# Mutating a nanobody against a Hymenobacter head-tail connector protein

Target, the head-tail connector protein from Hymenobacter: MPLPITLADAKAQCRIPDRDTAEDALLQSYLVVAGAVFEKLSKRSFDATGDEALTAGELAIAGQWLLLMVAHLYDTRQPVITDVRAVSVEVPKTLDFLMDLIRVPSL

Starting nanobody (the binder), numbered sequentially rather than by an antibody scheme: QVQLVESGGGLVQAGGSLRLSCAASGITFIPLVVAWYRQDPGKQRALVARIFRDGNIVYDDSVKGRFTISRDNAKNTVHLQMNSLKPEDTAVYYCNAFIQEEEREYWGQGTQVTVSS

Backbone model:
């Protein structure tokens, strides 16, 4: 899953110095979870092509959503999740405005 | 001001190859993404290939194994190597970049690719 943010971006968001690698594996797992939750909620895919692709501007908005979501997971110390369908993690309502810019509309 | 200029399009027989180039001028940051899009008459631009700032690449299924996107950050250029061309690849191809630090999207003017039977 290609993401518009990196581990270094996530560490900066969480105010973790680059040299502090103690939680790199945890943050990487949060990136994967955040990416999967984003795709589930938006009904969009980061690796979609053709007409279905996220635009570059939508990727920038998704990147901001991902950073805030990873920071939320980190602040609440959420366990590593391997099946996003079973995710019970509450997504902060403050992220809805970013998601609404990208989500496929529901009728 | 950032400008993107495509080159390398043209007429080629099926099975042939073309190399598209996109030269960026006025650029000071590595783009969040750079991409090649195609546009068929009367349709929206469709993503063909994209390269992310970290080097991850996405290809449309119709071009996988035939097209290769590459980037040279030192020269501010992006390339699309198009091999085993088919008549269905005929379109106008556009270079696209998004610079996160500017919050701006840039497009080239397009280059025609025509693949004859």
């Amino acid at each position: 899953m290609p993401l518009p943010i990196t581990l270094a971006d996530a560490k900066a968001q969480c105010r973790i110095p680059d040299r502090d690698t103690a939680e790199d594996a945890l943050l990487q797992s949060y990136l994967v979870v955040a990416g999967a939750v984003f795709e589930k909620l938006s009904k969009r895919s980061f690796d979609a092509t053709g007409d279905e692709a996220l635009t570059a501007g939508e990727l920038a908005i998704a990147g901001q959503w991902l950073l805030l979501m990873v920071a939320h997971l980190y602040d609440t110390r959420q366990p590593v999740i391997t099946d996003v369908r079973a995710v019970s993690v509450e997504v902060p309502k403050t992220l809805d405005f970013l998601m609404d810019l990208i989500r496929v509309p529901s009728l | 001001q950032v400008q993107l200029v495509e080159s390398g399009g043209g007429l080629v027989q099926a099975g042939g190859s073309l190399r598209l180039s996109c030269a960026a001028s006025g650029i000071t940051f590595i783009p969040l993404v750079v991409a090649w899009y195609r546009q068929d008459p009367g349709k929206q631009r469709a993503l063909v290939a994209r390269i992310f700032r970290d080097g991850n690449i996405v290809y449309d299924d119709s071009v996988k194994g035939r097209f290769t996107i590459s980037r040279d950050n030192a020269k501010n250029t992006v390339h699309l190597q198009m091999n085993s061309l088919k008549p269905e690849d005929t379109a106008v191809y556009y270079c696209n970049a998004f610079i996160q630090e500017e919050e701006r999207e840039y497009w080239g003017q397009g280059t025609q690719v025509t693949v004859s039977s």

All structures and binding outcomes here were predicted by computation, and none was measured.

Variant 1. V33T+F98H scored far below the parent, the starting nanobody. V33 in CDR1 had rested against target A56 and L59, and F98 in CDR3 against target A56, G57 and A60. The variant could not be placed reliably, perhaps because more polar side chains suited this nonpolar helical patch poorly.

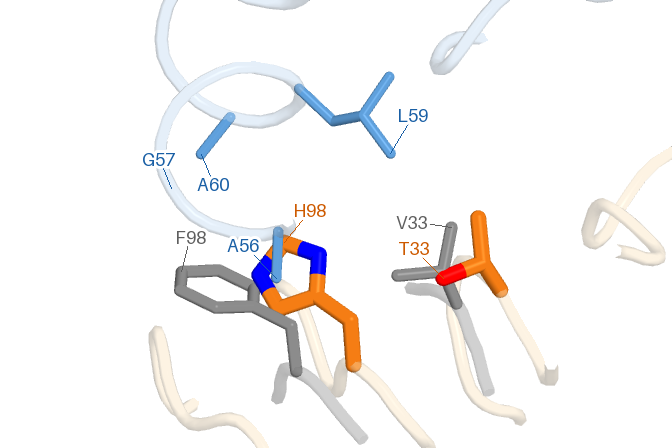
V33T+F98H near target A56, G57, L59 and A60, with old side chains gray, new ones orange and target residues blue. The close-ups each come from a single predicted structure, whose polar contacts are dashed; the description keeps to bonds found in a majority of the models.

Variant 2. N56D+V58I, both in CDR2, was much less likely to bind, by the model. Binder N56 had grazed target P2, while V58 lay against target P2 and D47. An added negative charge near D47 may have been unwelcome, but no dependable pose emerged to show it.

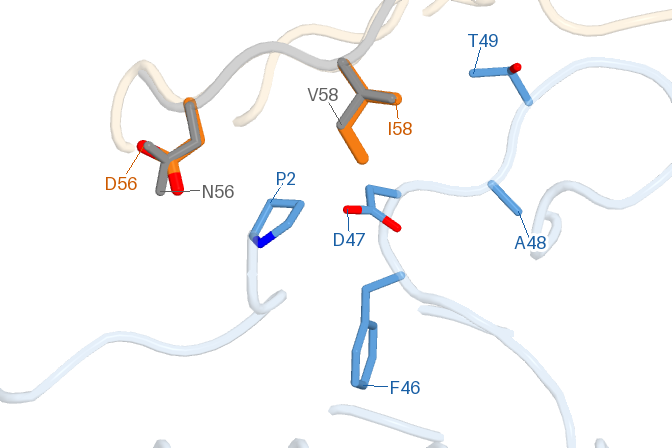
N56D+V58I overlaid on the parent's pose, near target P2, D47 and T49.

Variant 3. V33I+R50M fell far below the parent. R50 in CDR2 had hydrogen-bonded to the backbone of target L54 and leaned on target L59. Methionine could not supply that bond, and isoleucine added bulk beside the same target leucine. With the binding mode uncertain, neither mutation could be singled out.

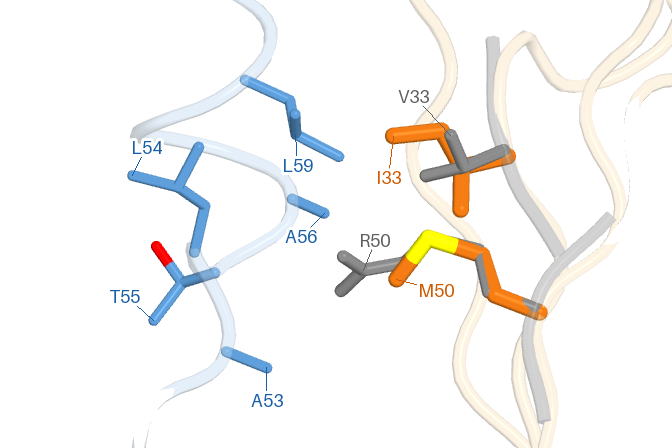
V33I+R50M overlaid on the parent's pose, near target L54, A56 and L59.

Variant 4. R50L+Y59S scored about level with the parent, which was retained. The nanobody adopted a different pose, in which L50 only brushed target I61 and L101. Binder Y59 in CDR2 had skimmed target T49, and the serine found no consistent partner. The tie therefore did not show that R50 was dispensable in the original pose.

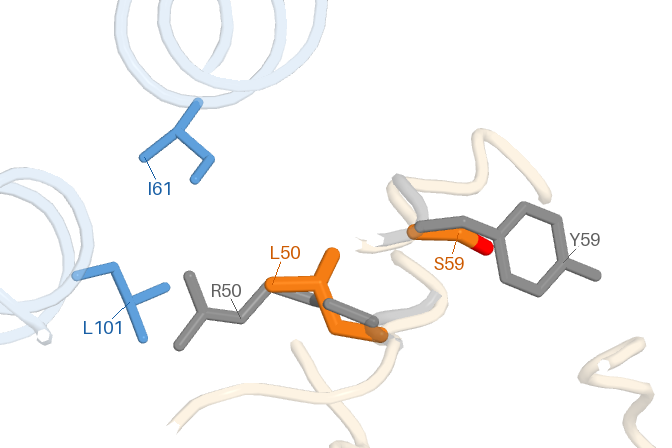
R50L+Y59S with the old binder overlaid on the new pose, near target I61 and L101.

Variant 5. With L32R+V58M, predicted binding became far less likely. L32 in CDR1 had sat against target P4 and A60, where a long, charged arginine may have fitted poorly. Methionine also lengthened the side chain facing target P2 and D47. No trustworthy arrangement was found to separate these effects.

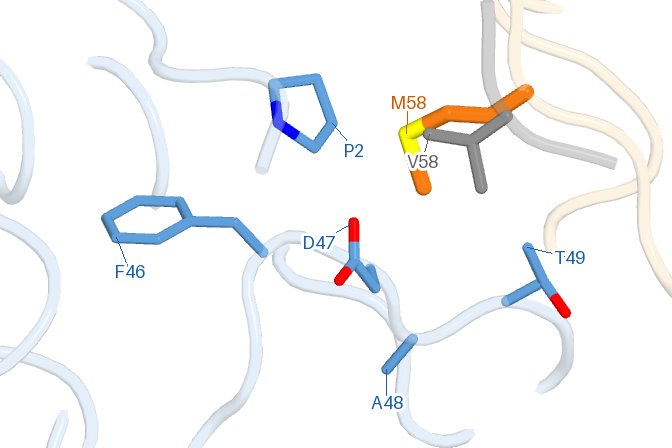
V58M near target P2, D47 and T49.

Variant 6. V58L+F98M scored above the parent and replaced it. L58 lay along target D47 and T49, whereas valine had touched P2 and D47. M98 kept the contacts with target A56 and A60 but left G57, and binder E105 now reached A56. Flexible methionine may have fitted the alanines better than a rigid ring, although the gain belonged to the pair.

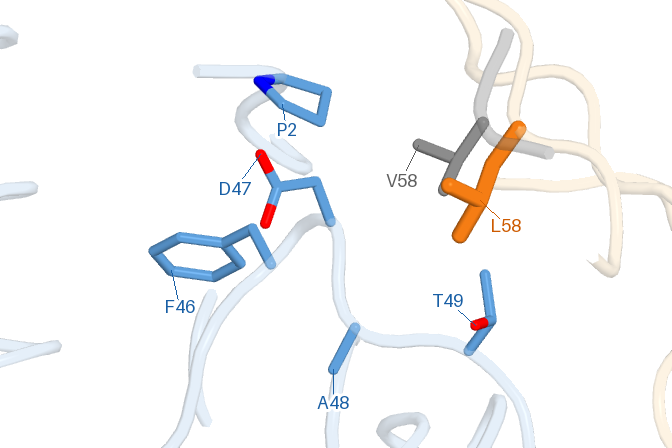
V58L near target P2, D47 and T49.

Variant 7. V33S+Y59E was far less likely to bind than the new parent, by the model, and had no reliable pose. Serine removed nonpolar surface facing target A56 and L59, while glutamate introduced a charge near target T49. As in variant 1, a polar residue at binder position 33 may have weakened the packing.

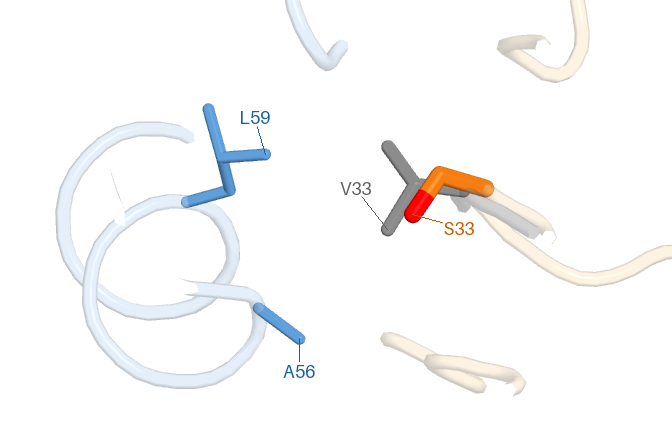
V33S overlaid on the parent's pose, near target A56 and L59.

Variant 8. L32N+Y59L scored above the parent and was carried forward with V58L+F98M. L32 had made nonpolar contacts with target P4, L59 and A60, whereas N32 hydrogen-bonded to the P4 backbone and to D9. Binder V33, M98 and Q100 gained contacts with target P4, L59 and I5, respectively, while binder F52 lost target L59. Binder position 59 still only grazed target T49, so the asparagine's bonds were the likelier, though unproven, explanation.

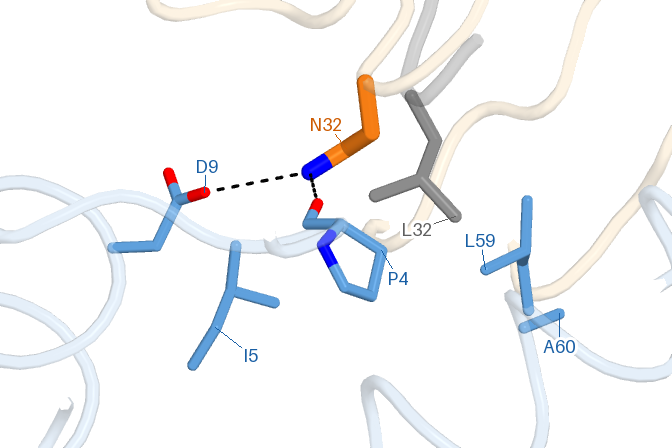
L32N near target P4, I5, D9, L59 and A60.

Variant 9. R50K+R53K scored far below this parent and could not be positioned with confidence. R50 had bonded to the target L54 backbone, and R53, also in CDR2, had lain against target T6 and formed a salt bridge with D9. Lysine preserved the charge, suggesting that arginine's reach or hydrogen-bonding geometry mattered at one or both sites.

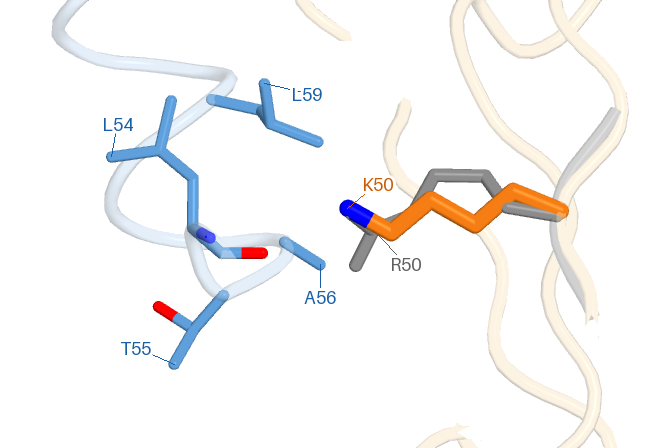
R50K overlaid on the parent's pose, near target L54, T55, A56 and L59.

Variant 10. L58Y+M98V made binding much less likely in the model. L58 had contacted target D47, and M98 had spanned target A56, L59 and A60. Tyrosine may have been too bulky for the loop, or valine too short to cover the helix, but the pose was too uncertain to tell.

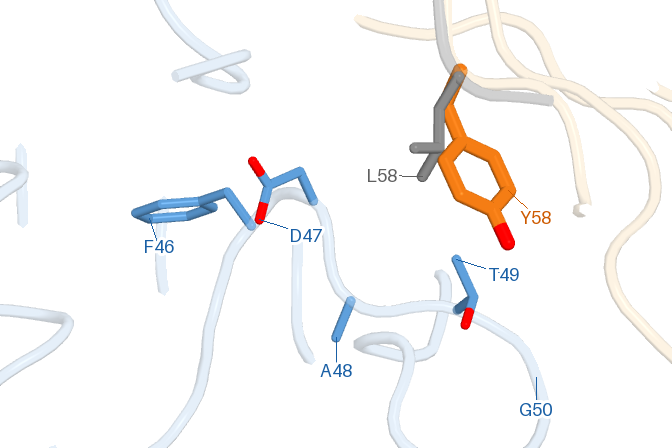
L58Y near target F46, D47 and T49.

Variant 11. D54Y+Q100L came in far below the parent, with no credible pose. Binder D54 in CDR2 had only skimmed target T6. Q100 in CDR3 had nestled against target I5 and G63 and hydrogen-bonded to the A60 backbone. Leucine's side chain could not form such a bond, a plausible cost alongside the added bulk of tyrosine.

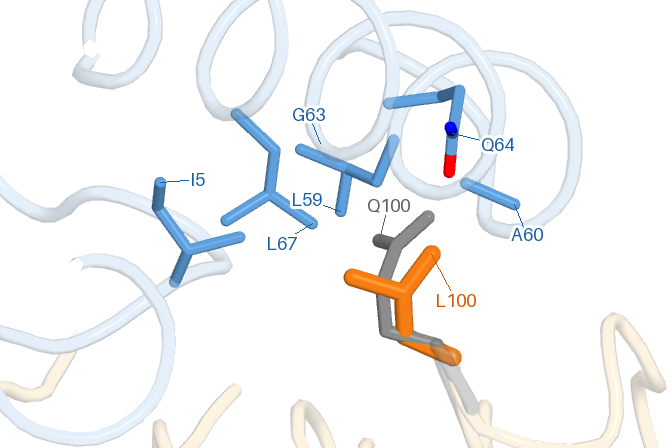
Q100L near target I5, A60 and G63.

Variant 12. N32L+M98F, which restored two starting residues, scored below the parent. L32 touched target A60 but lacked asparagine's bonds to P4 and D9, and F98 exchanged target L59 for G57. Binder V33 shifted from target P4 and L59 to A56, and R53 lost target T6. New framework contacts with target T49 and G50 apparently did not compensate.

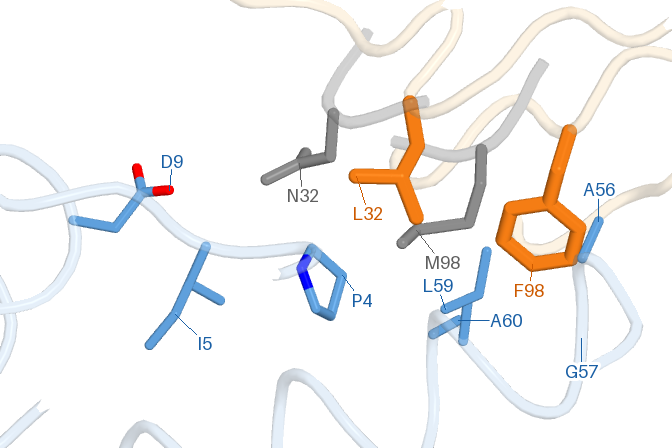
N32L+M98F near target P4, D9, A56, G57, L59 and A60.

Variant 13. M98F+E103F was predicted to be far less likely to bind. F98 retained only target A60 from methionine's contacts. Binder E103 in CDR3 had brushed target Q64, but F103 also settled on A60. Q100 lost target I5 and its bond to the A60 backbone, suggesting that the rings had displaced it, even as the framework gained contacts with target T49 and G50.

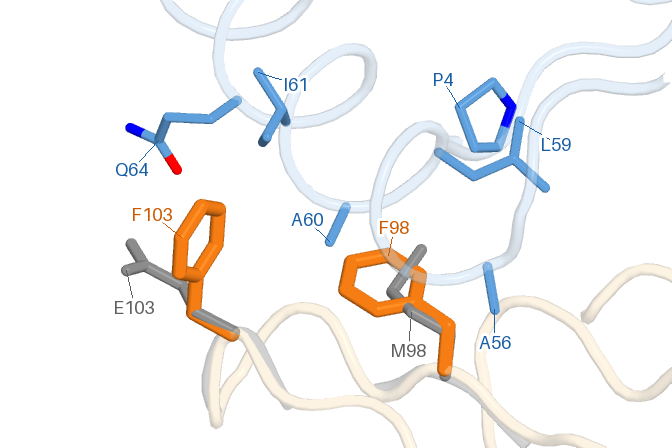
M98F+E103F near target A56, L59, A60 and Q64.

Variant 14. F52W+R53S scored far below the parent, and its placement was unresolved. F52 in CDR2 had covered target P2, L3 and P4, where tryptophan may have been too large. Serine could not reproduce the salt bridge from R53 to target D9, so either mutation could have been responsible.

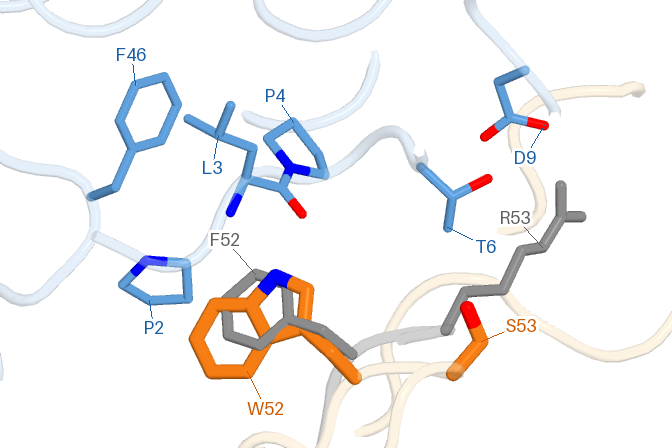
F52W+R53S near target P2, L3, P4, T6 and D9.

Variant 15. N32S+L59Y was less likely to bind, by the model. S32 merely grazed target P4 and made neither of asparagine's hydrogen bonds. Binder position 59 stayed in marginal contact with target T49, so the likelier cause was that serine, although polar, was too short to bridge target P4 and D9.

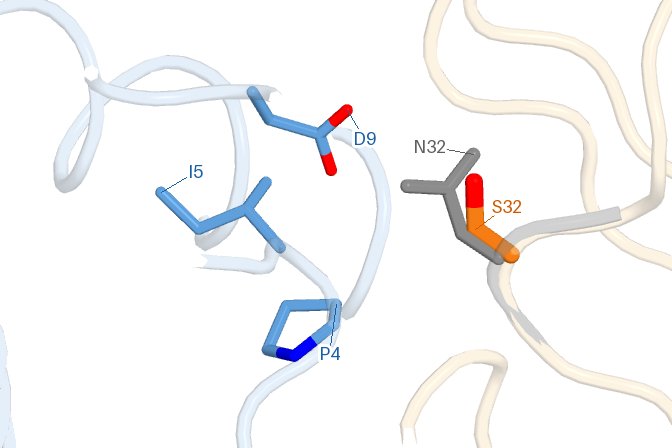
N32S near target P4, I5 and D9.

Variant 16. N32T+N96S scored far below the parent. T32 rested against target P4 without hydrogen-bonding to it or to D9. Binder N96 in CDR3 had lightly touched target A56, and serine made no lasting contact. Binder V33 lost target P4 and Q100 lost target I5 and G63, while framework L47 gained target T49, G50 and A53. The nanobody seemed to have shifted toward that loop at the expense of its CDR contacts.

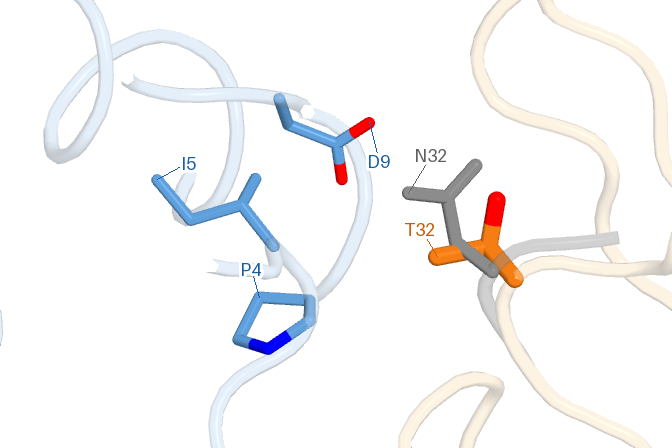
N32T near target P4, I5 and D9.

The best design was variant 8, carrying L32N+V58L+Y59L+F98M. It had a confidently modelled interface and was predicted to be far more likely to bind than the starting nanobody.

Final nanobody: QVQLVESGGGLVQAGGSLRLSCAASGITFIPNVVAWYRQDPGKQRALVARIFRDGNILLDDSVKGRFTISRDNAKNTVHLQMNSLKPEDTAVYYCNAMIQEEEREYWGQGTQVTVSS

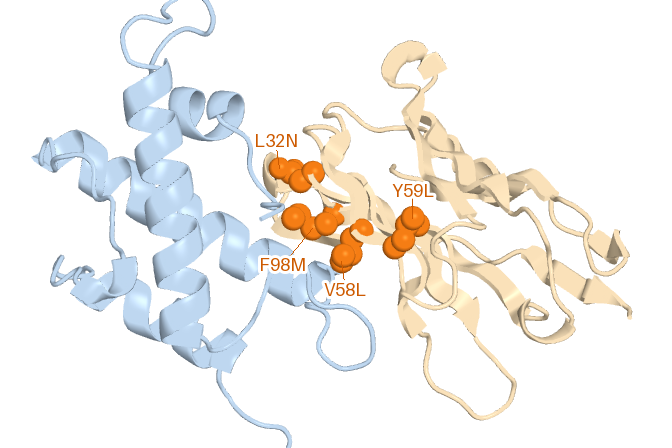
The final complex, with the target pale blue, the binder pale orange and side chains that differ from the start as orange spheres.

Because mutations came in pairs, the preferences at individual positions remain inferences. The predictions favored polar side chains with the right reach and geometry: binder N32 bonding to target D9 and the P4 backbone, R53 pairing with D9, and R50 and Q100 bonding to the backbones of target L54 and A60. They also favored moderately sized nonpolar side chains: binder V33 against target P4 and L59, M98 across target A56, L59 and A60, F52 over target P2 to P4, and L58 beside target D47. Binder position 59 made little contact.

The predictions argued against shortening N32, making V33 polar, placing aromatic rings at binder positions 58, 98 or 103, or treating lysine as equivalent to arginine. Above all, they favored keeping the CDR contacts around target P4, D9 and A60, since extra framework contact near target T49 never made up for losing them.